Target, a protein-glutamate methylesterase from Fundidesulfovibrio (possibly one domain of it): MTARRYPPILAVGASTGGPKAVADLLAGLPAGFPGAVLVAQHLDDAFSDNLADWLGLQSGLPVTLAREGDRLLPGRVYVARGGHHLVVNAVNTLSYSDEPAACAYRPCIDALFESLAASALRPGVAVLLTGMGADGAKGLLALRGKGWLTIAQDRASSTVYGMPKAARDLGAASLVLPLSAIAAQAAKHLPRT

Starting binder, a nanobody, numbered sequentially along the chain shown: QVQLQESGGGLVQPGGSLRLSCIASGRSLSDYSIGWFRQVPGKERTFVSGISWFSDKTYYVNSVKGRFTISRDRAKNTVYLQMNSLKPEDTAVYYCAAYDFPDDEYYWGQGTQVTVSS

Folding the sequences together gives this model.
């Protein structure tokens, strides 16, 4: 069987205070970062397209809204569109799902993380940043169980210490780090090509 | 911190036009998206149209596409909503909203009533 070569994956979930936290994380990634970055930010779908554009101005990497069927490419940042759940599908491309219908947030961070845990992709890095609530904690736990490096933002650097606290309390986080340390740790863990 | 002031609402017949204005003051808008939401009593506010200050992109909910046009005047820090071919279903309080990406905060104007009736 010819193994398709996929880039390493950095998956990022955030909510309240997330746009700046995500921007700071992206700005800390090195030039030539080999991974594909997937971002699920709780944001009203009214401004989700604007988030990708704004992050692109803050980042040294190209940032786009994820589209149905997008391939995972090295050094690219894919931002989930509001109103739907971004997932990695069975053929390792990006797609949108309306399940779970019951999730209060669209995009739901757990949906992205659980789809990655169910995928055949090699274990990468998953990060849960500042936000109210617990979305992403269960998905981060699932990723940890599949050999991913899982990181929760620490209390001191979080705007709202909800989601990262939930991940820590659940035992989902391999590491709890200040925001300023997360990009370097992710880059160190993901292989250079 | 950004302050928003709407104007231009009123009573208009079906098929008529109104132009709403939203003047922003107090801060640089370079990291903001600004737009319009509307609210019918007893319902939550819903998005109508938006424009980012950092790009040329404009956004519309499907029910207003082709009838409403959002625009800006950078020199006056003003966003306009030209509303044409108004329908009774467009009756609502219209709110200007600004979203500040670094601070992850919404700022709202006071609202202006638009009433479309014969």

The site on the target combines loop residues S15, T16, G17 and L43 with helical residues G18, P19, K20, A46, F47, D49, N50, L51, D53, W54 and L57. All structures and outcomes here are computed, so statements about binding describe the predicted quality of an interface that no experiment has tested. Replacements are always in the binder, and the starting design is the first lead.

Q: What does P102A, in CDR3, do to the starting design?

A: Computed binding goes up, and the variant becomes the current lead. The proline rests against target W54, whereas alanine only grazes W54 and K20. Since contact shrinks, the benefit may come from freeing the loop of proline's backbone constraint.

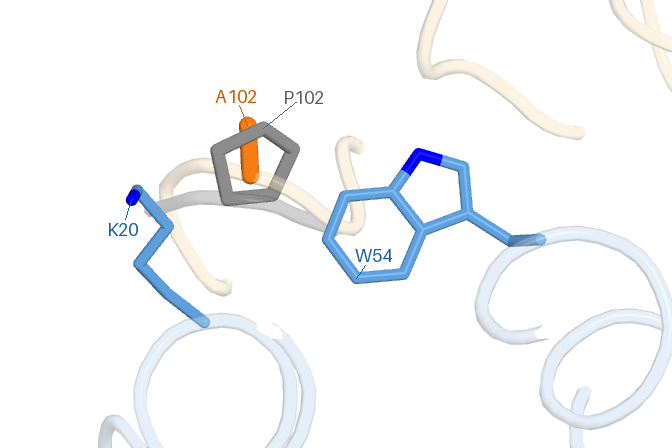
P102A is shown with target K20 and W54, with the old side chain gray, the new one orange and target residues blue. In every panel, a dashed line is a polar contact in that particular model; the description keeps to bonds found in a majority of the models.

Q: How does Y99K, also in CDR3, compare with the current lead?

A: It sends computed binding down and is dropped. Tyrosine lies against target L43 and F47, while lysine keeps only F47, although binder F101 gains contact with target P19 and F47. A flexible, charged chain may cover this hydrophobic patch less well in this design.

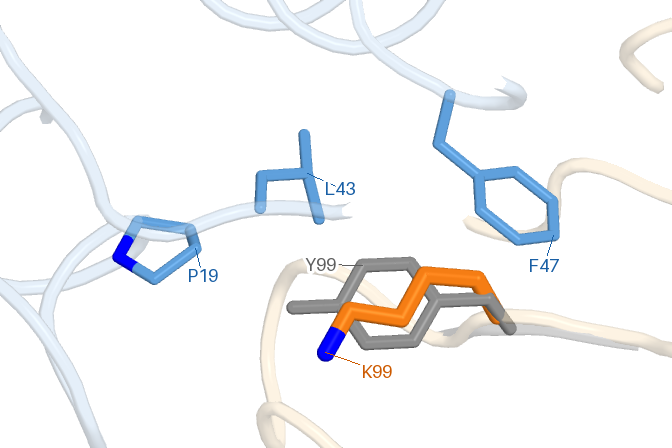
Y99K is shown with target P19, L43 and F47.

Q: What happens with F54D in CDR2?

A: Computed binding goes down sharply, so phenylalanine stays. Its ring spans target N50, D53, W54 and L57. Aspartate gives up that packing and puts a negative charge beside target D53, and binder D31 loses its hydrogen bond to target W54. Lost surface and repulsion probably both contribute.

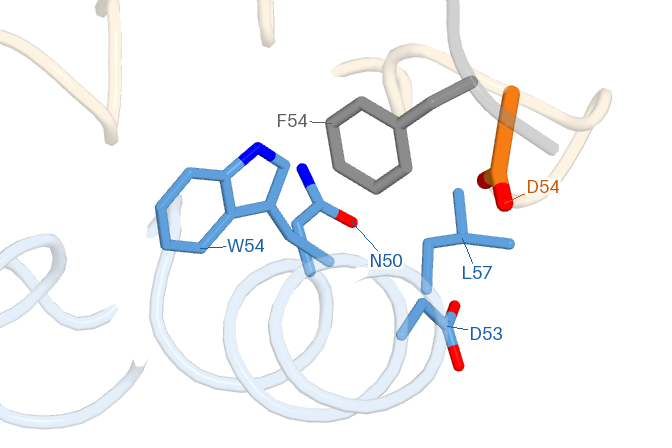
F54D is shown with target N50, D53, W54 and L57.

Q: And D104G, back in CDR3?

A: The result is a large drop in computed binding, and the current lead stands. The aspartate hydrogen-bonds to the backbone of target G17 and sits against G17 and P19. With glycine, the binder cannot be placed reliably, which suggests that this side chain anchors it.

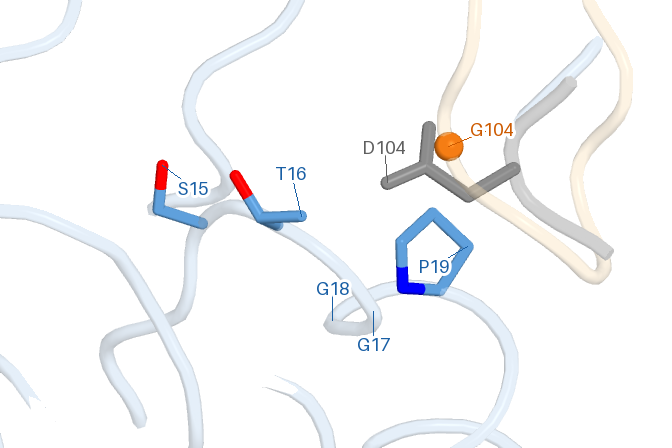
D104G is shown with target residues S15 through P19.

Q: Where does Y106T, at the end of CDR3, take the design?

A: Computed binding goes up, and T106 is carried forward. The tyrosine leans on target F47; threonine makes no lasting contact, but binder F101 now reaches target P19. Removing the bulky ring may let the loop settle differently.

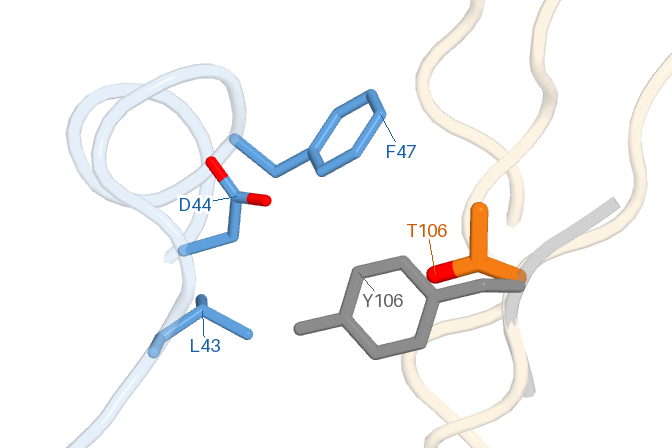
Y106T is shown with target L43, D44 and F47.

Q: What comes of combining D31W in CDR1, S55Y in CDR2 and D104N in CDR3?

A: Together they take computed binding far down, and none is kept. In the current lead, D31 hydrogen-bonds to target W54, S55 to target D53, and D104 to the target G17 backbone. The variant has no dependable binding pose. Three polar partners change at once, so no single replacement can be blamed.

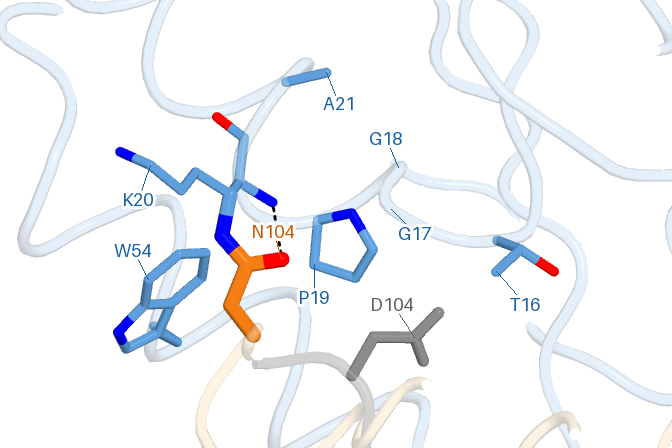
D104N is shown with target residues T16 through A21 and W54.

Q: How does S33A in CDR1 fare alongside Y99K and D103I in CDR3?

A: Computed binding goes up, and all three enter the current lead. A33 trades serine's hydrogen bond to target N50 for packing there, and still touches target F47. K99 again keeps target F47 without L43, and position 103 has no stable contact before or after. Binder Y59 moves its hydrogen bond from target N50 to D53. Y99K was unfavorable alone in an earlier design, so either its companions outweigh it or its effect depends on context.

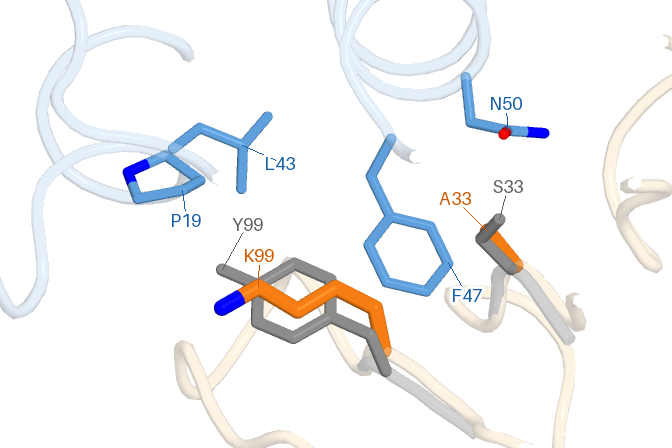
S33A and Y99K are shown with target P19, L43, F47 and N50.

Q: What is the effect of F54L in CDR2?

A: Computed binding goes down steeply, and the replacement is discarded. Of phenylalanine's partners, target N50, D53, W54 and L57, leucine retains only L57. Binder D31 also lets go of target W54, and binder A33 of target F47. Hydrophobicity alone seems insufficient; the broad, flat ring may also help position CDR1.

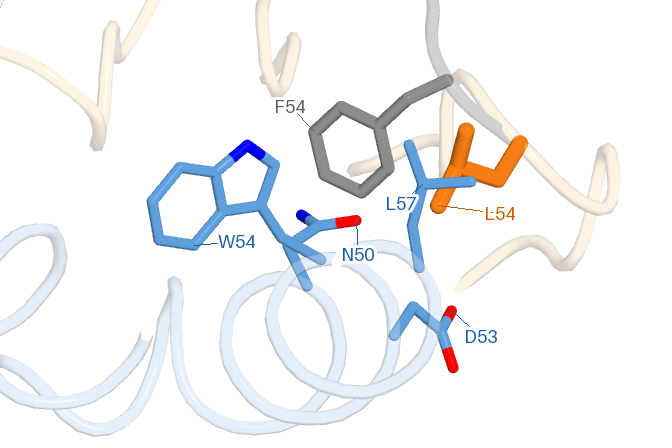
F54L is shown with target N50, D53, W54 and L57.

Q: What about I51L in CDR2 with A97G and D104G in CDR3?

A: This set brings computed binding down a long way, leaving the current lead in place. Position 51 merely brushes target N50 either way, and G97 loses alanine's faint touch on target F47. G104 gives up the hydrogen bond to target G17 and the packing on G17 and P19. Given its earlier result alone, D104G is the likeliest cause, though the others may contribute.

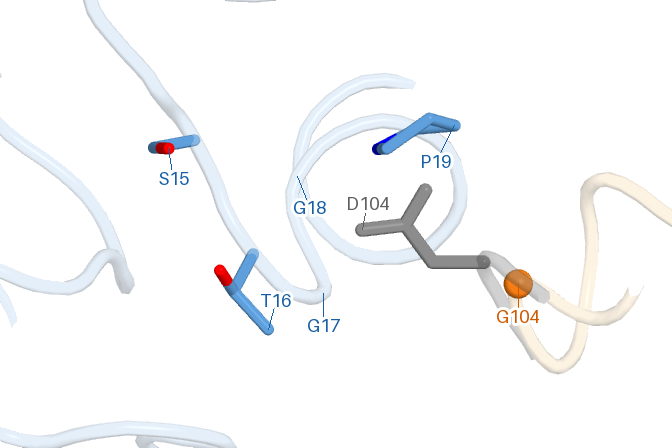
D104G is shown with target residues S15 through P19.

Q: What does Y32A do in CDR1?

A: Computed binding goes up by a wide margin, making this the current lead. Neither side chain holds a contact with the target, and binder K57 actually loses packing on target D53. The contacts do not explain the gain; a change in the shape of CDR1 is one possibility.

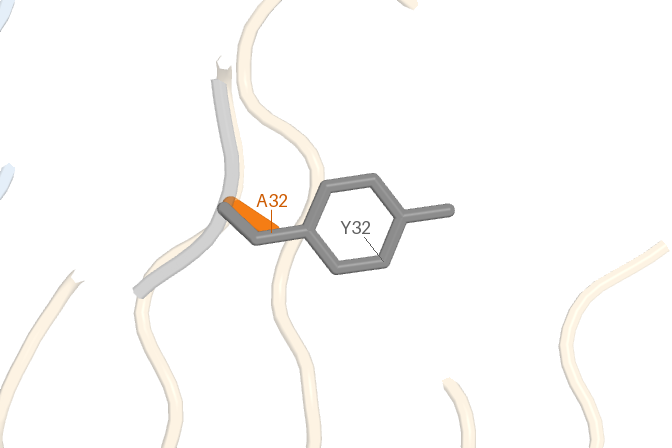
Y32A is shown with no target residue close enough to draw.

Q: How do S52F, S55E and Y59F, all in CDR2, behave together?

A: Down goes computed binding, by a large amount, and the set is rejected. The serines only skim target N50 and D53, whereas F52 presses on target D53 and W54, and E55 on target L57. F59 lacks the hydroxyl that bonded to target D53. Meanwhile, binder F54 loses target N50 and D53. The new contacts may displace better ones, but the three effects cannot be separated.

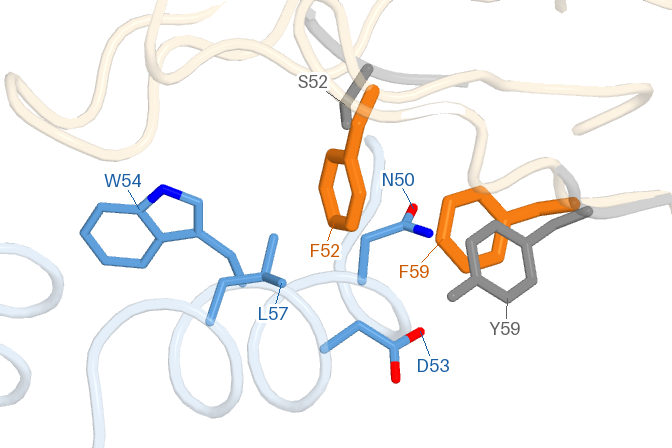
Y59F and S52F are shown with target N50, D53, W54 and L57, the old binder laid onto the new pose.

Q: What follows from S55K alone in CDR2?

A: Computed binding goes down, so serine remains. Serine hardly reaches target D53, while lysine packs against it and forms a salt bridge. The contacts leave the loss unexplained, though binder K57 also pairs with that aspartate, and a second positive charge may add little for the cost of immobilizing it.

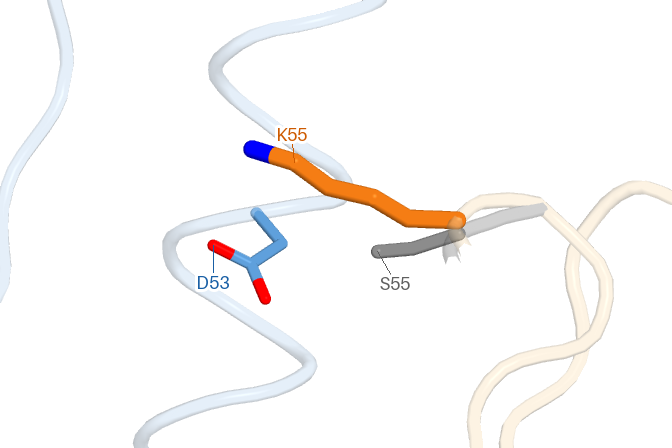
S55K is shown with target D53.

Q: How does K99H in CDR3 compare?

A: Computed binding stays about level, and the current lead keeps lysine. Histidine retains the contact with target F47 and adds L43, but binder F101 loses L43. Coverage of that leucine apparently just passes between neighbors.

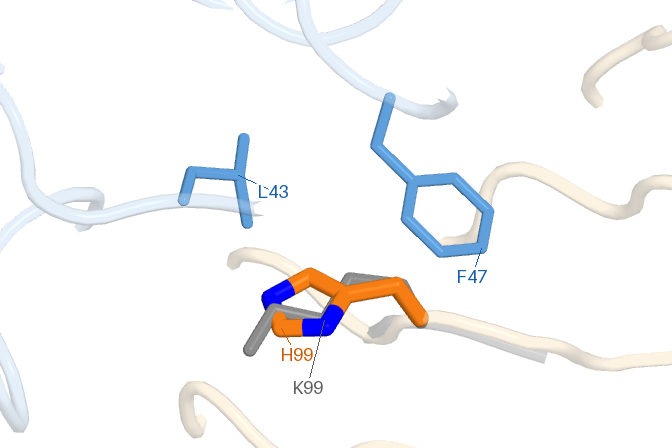
K99H is shown with target L43 and F47.

Q: What happens when CDR3 takes F101W?

A: Computed binding goes down heavily, and F101 is retained. Phenylalanine nestles among target P19, L43, F47, N50, L51 and W54. Tryptophan loses L43, keeps the rest and adds a hydrogen bond to N50. The larger ring may fit this mostly hydrophobic pocket less comfortably, despite touching much the same residues.

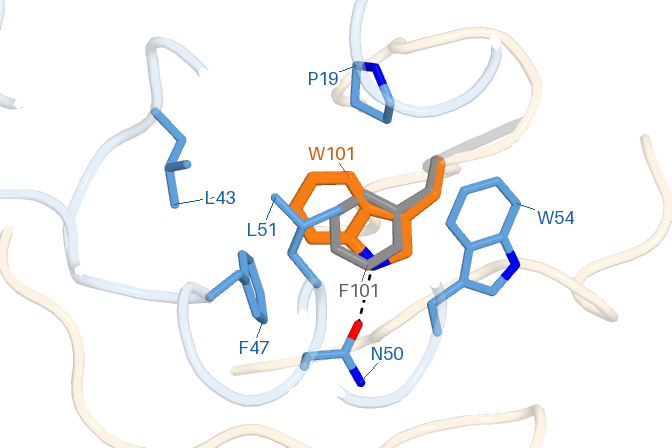
F101W is shown with target P19, L43, F47, N50, L51 and W54.

Q: And D31Y in CDR1?

A: It drives computed binding far down and is not adopted. Aspartate packs against target W54 and hydrogen-bonds to it, while tyrosine scarcely makes contact. Binder A33 also loses target F47, and binder F54 loses target N50. A short acceptor seems to suit the tryptophan's ring NH better than a bulky aromatic does.

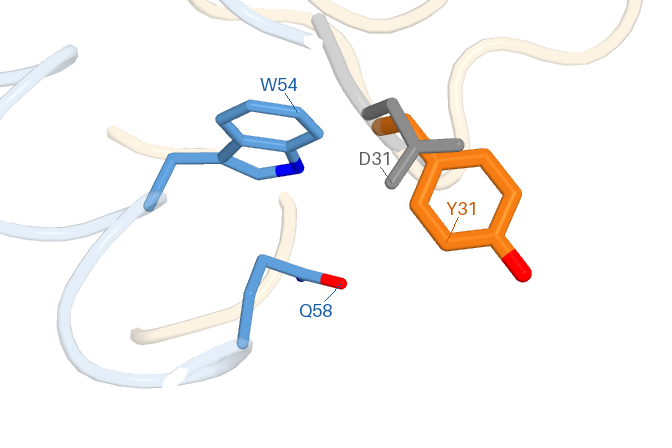
D31Y is shown with target W54 and Q58.

Q: What does F54I bring to CDR2?

A: Computed binding goes down greatly, and the current lead is unchanged. Like leucine, isoleucine holds only target L57, giving up N50, D53 and W54. Binder S52 and S55 gain hydrogen bonds to target D53, while binder Y59 loses its own. Those new bonds apparently cannot make up for the missing ring.

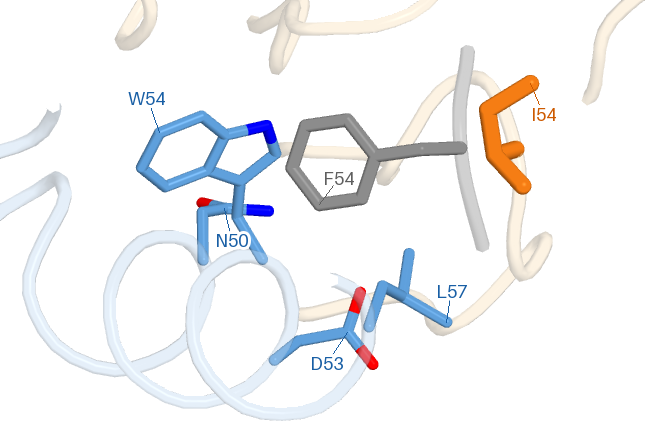
F54I is shown with target N50, D53, W54 and L57.

Q: What is the result of S52Y in CDR2 with F101W and A102V in CDR3?

A: A steep fall in computed binding rules the set out. Y52 reaches target N50 and W54, V102 packs on target K20, and W101 keeps all of phenylalanine's partners. However, binder F54 loses target N50 and D53, as it did in the set containing S52F. Crowding from position 52 is plausible, but F101W was costly alone and could account for the drop.

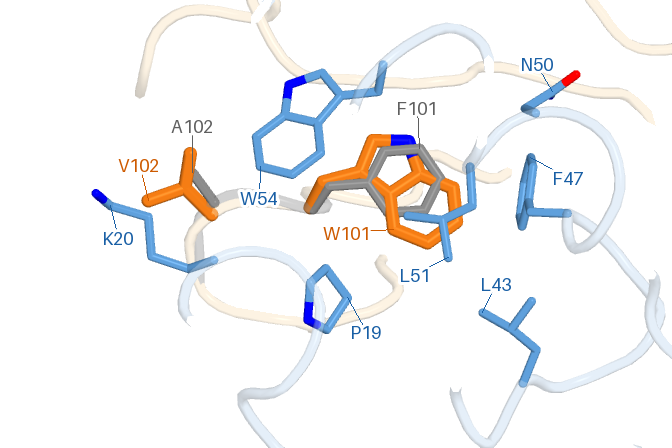
F101W and A102V are shown with target P19, K20, L43, F47, N50, L51 and W54.

Q: How does the design respond to S28D in CDR1?

A: Computed binding is essentially unchanged, and serine stays. Neither residue makes a persistent contact with the target, so the added charge probably has little to act on.

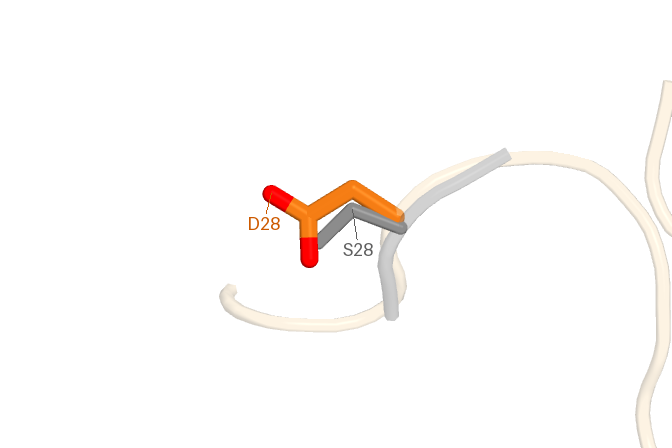
S28D is shown with no target residue close enough to draw.

The best design overall carries Y32A, S33A, Y99K, P102A, D103I and Y106T. Its computed binding is far above the starting design's, and its interface is predicted with confidence.

Final sequence: QVQLQESGGGLVQPGGSLRLSCIASGRSLSDAAIGWFRQVPGKERTFVSGISWFSDKTYYVNSVKGRFTISRDRAKNTVYLQMNSLKPEDTAVYYCAAKDFAIDETYWGQGTQVTVSS

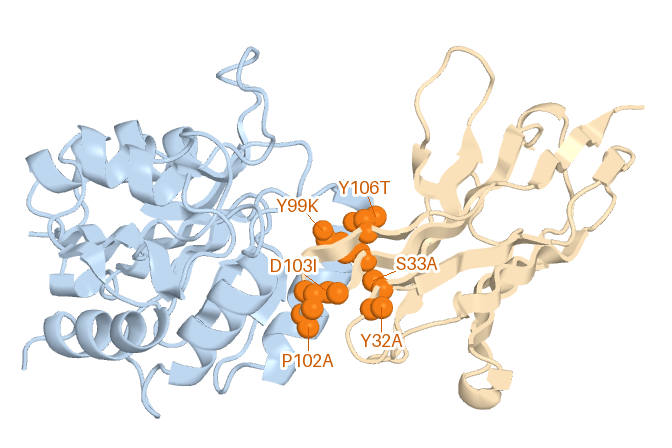
The whole final complex is shown with the target pale blue, the binder pale orange and side chains that differ from the start as orange spheres.

What this target wants, according to the predictions, is a pair of well-fitted phenylalanines supported by short polar anchors. Binder F101 fills the pocket around target P19, L43, F47, L51 and W54, and binder F54 lies across target N50, D53, W54 and L57. Aspartate is favored at binder position 31, facing target W54, and at 104, facing the target G17 backbone. Binder K57 and Y59 give target D53 a salt bridge and a hydrogen bond, though neither was tested alone. Binder A33, F37 and K99 cover target F47, with histidine about equally acceptable at 99.

The predictions also favor small side chains at binder positions 32, 102 and 106, even where that sacrifices contact. They argue against aspartate or branched aliphatic residues at 54, tryptophan at 101, tyrosine at 31, glycine at 104 and lysine at 55. Large aromatics at 52 are suspect too, although they appeared only in combinations.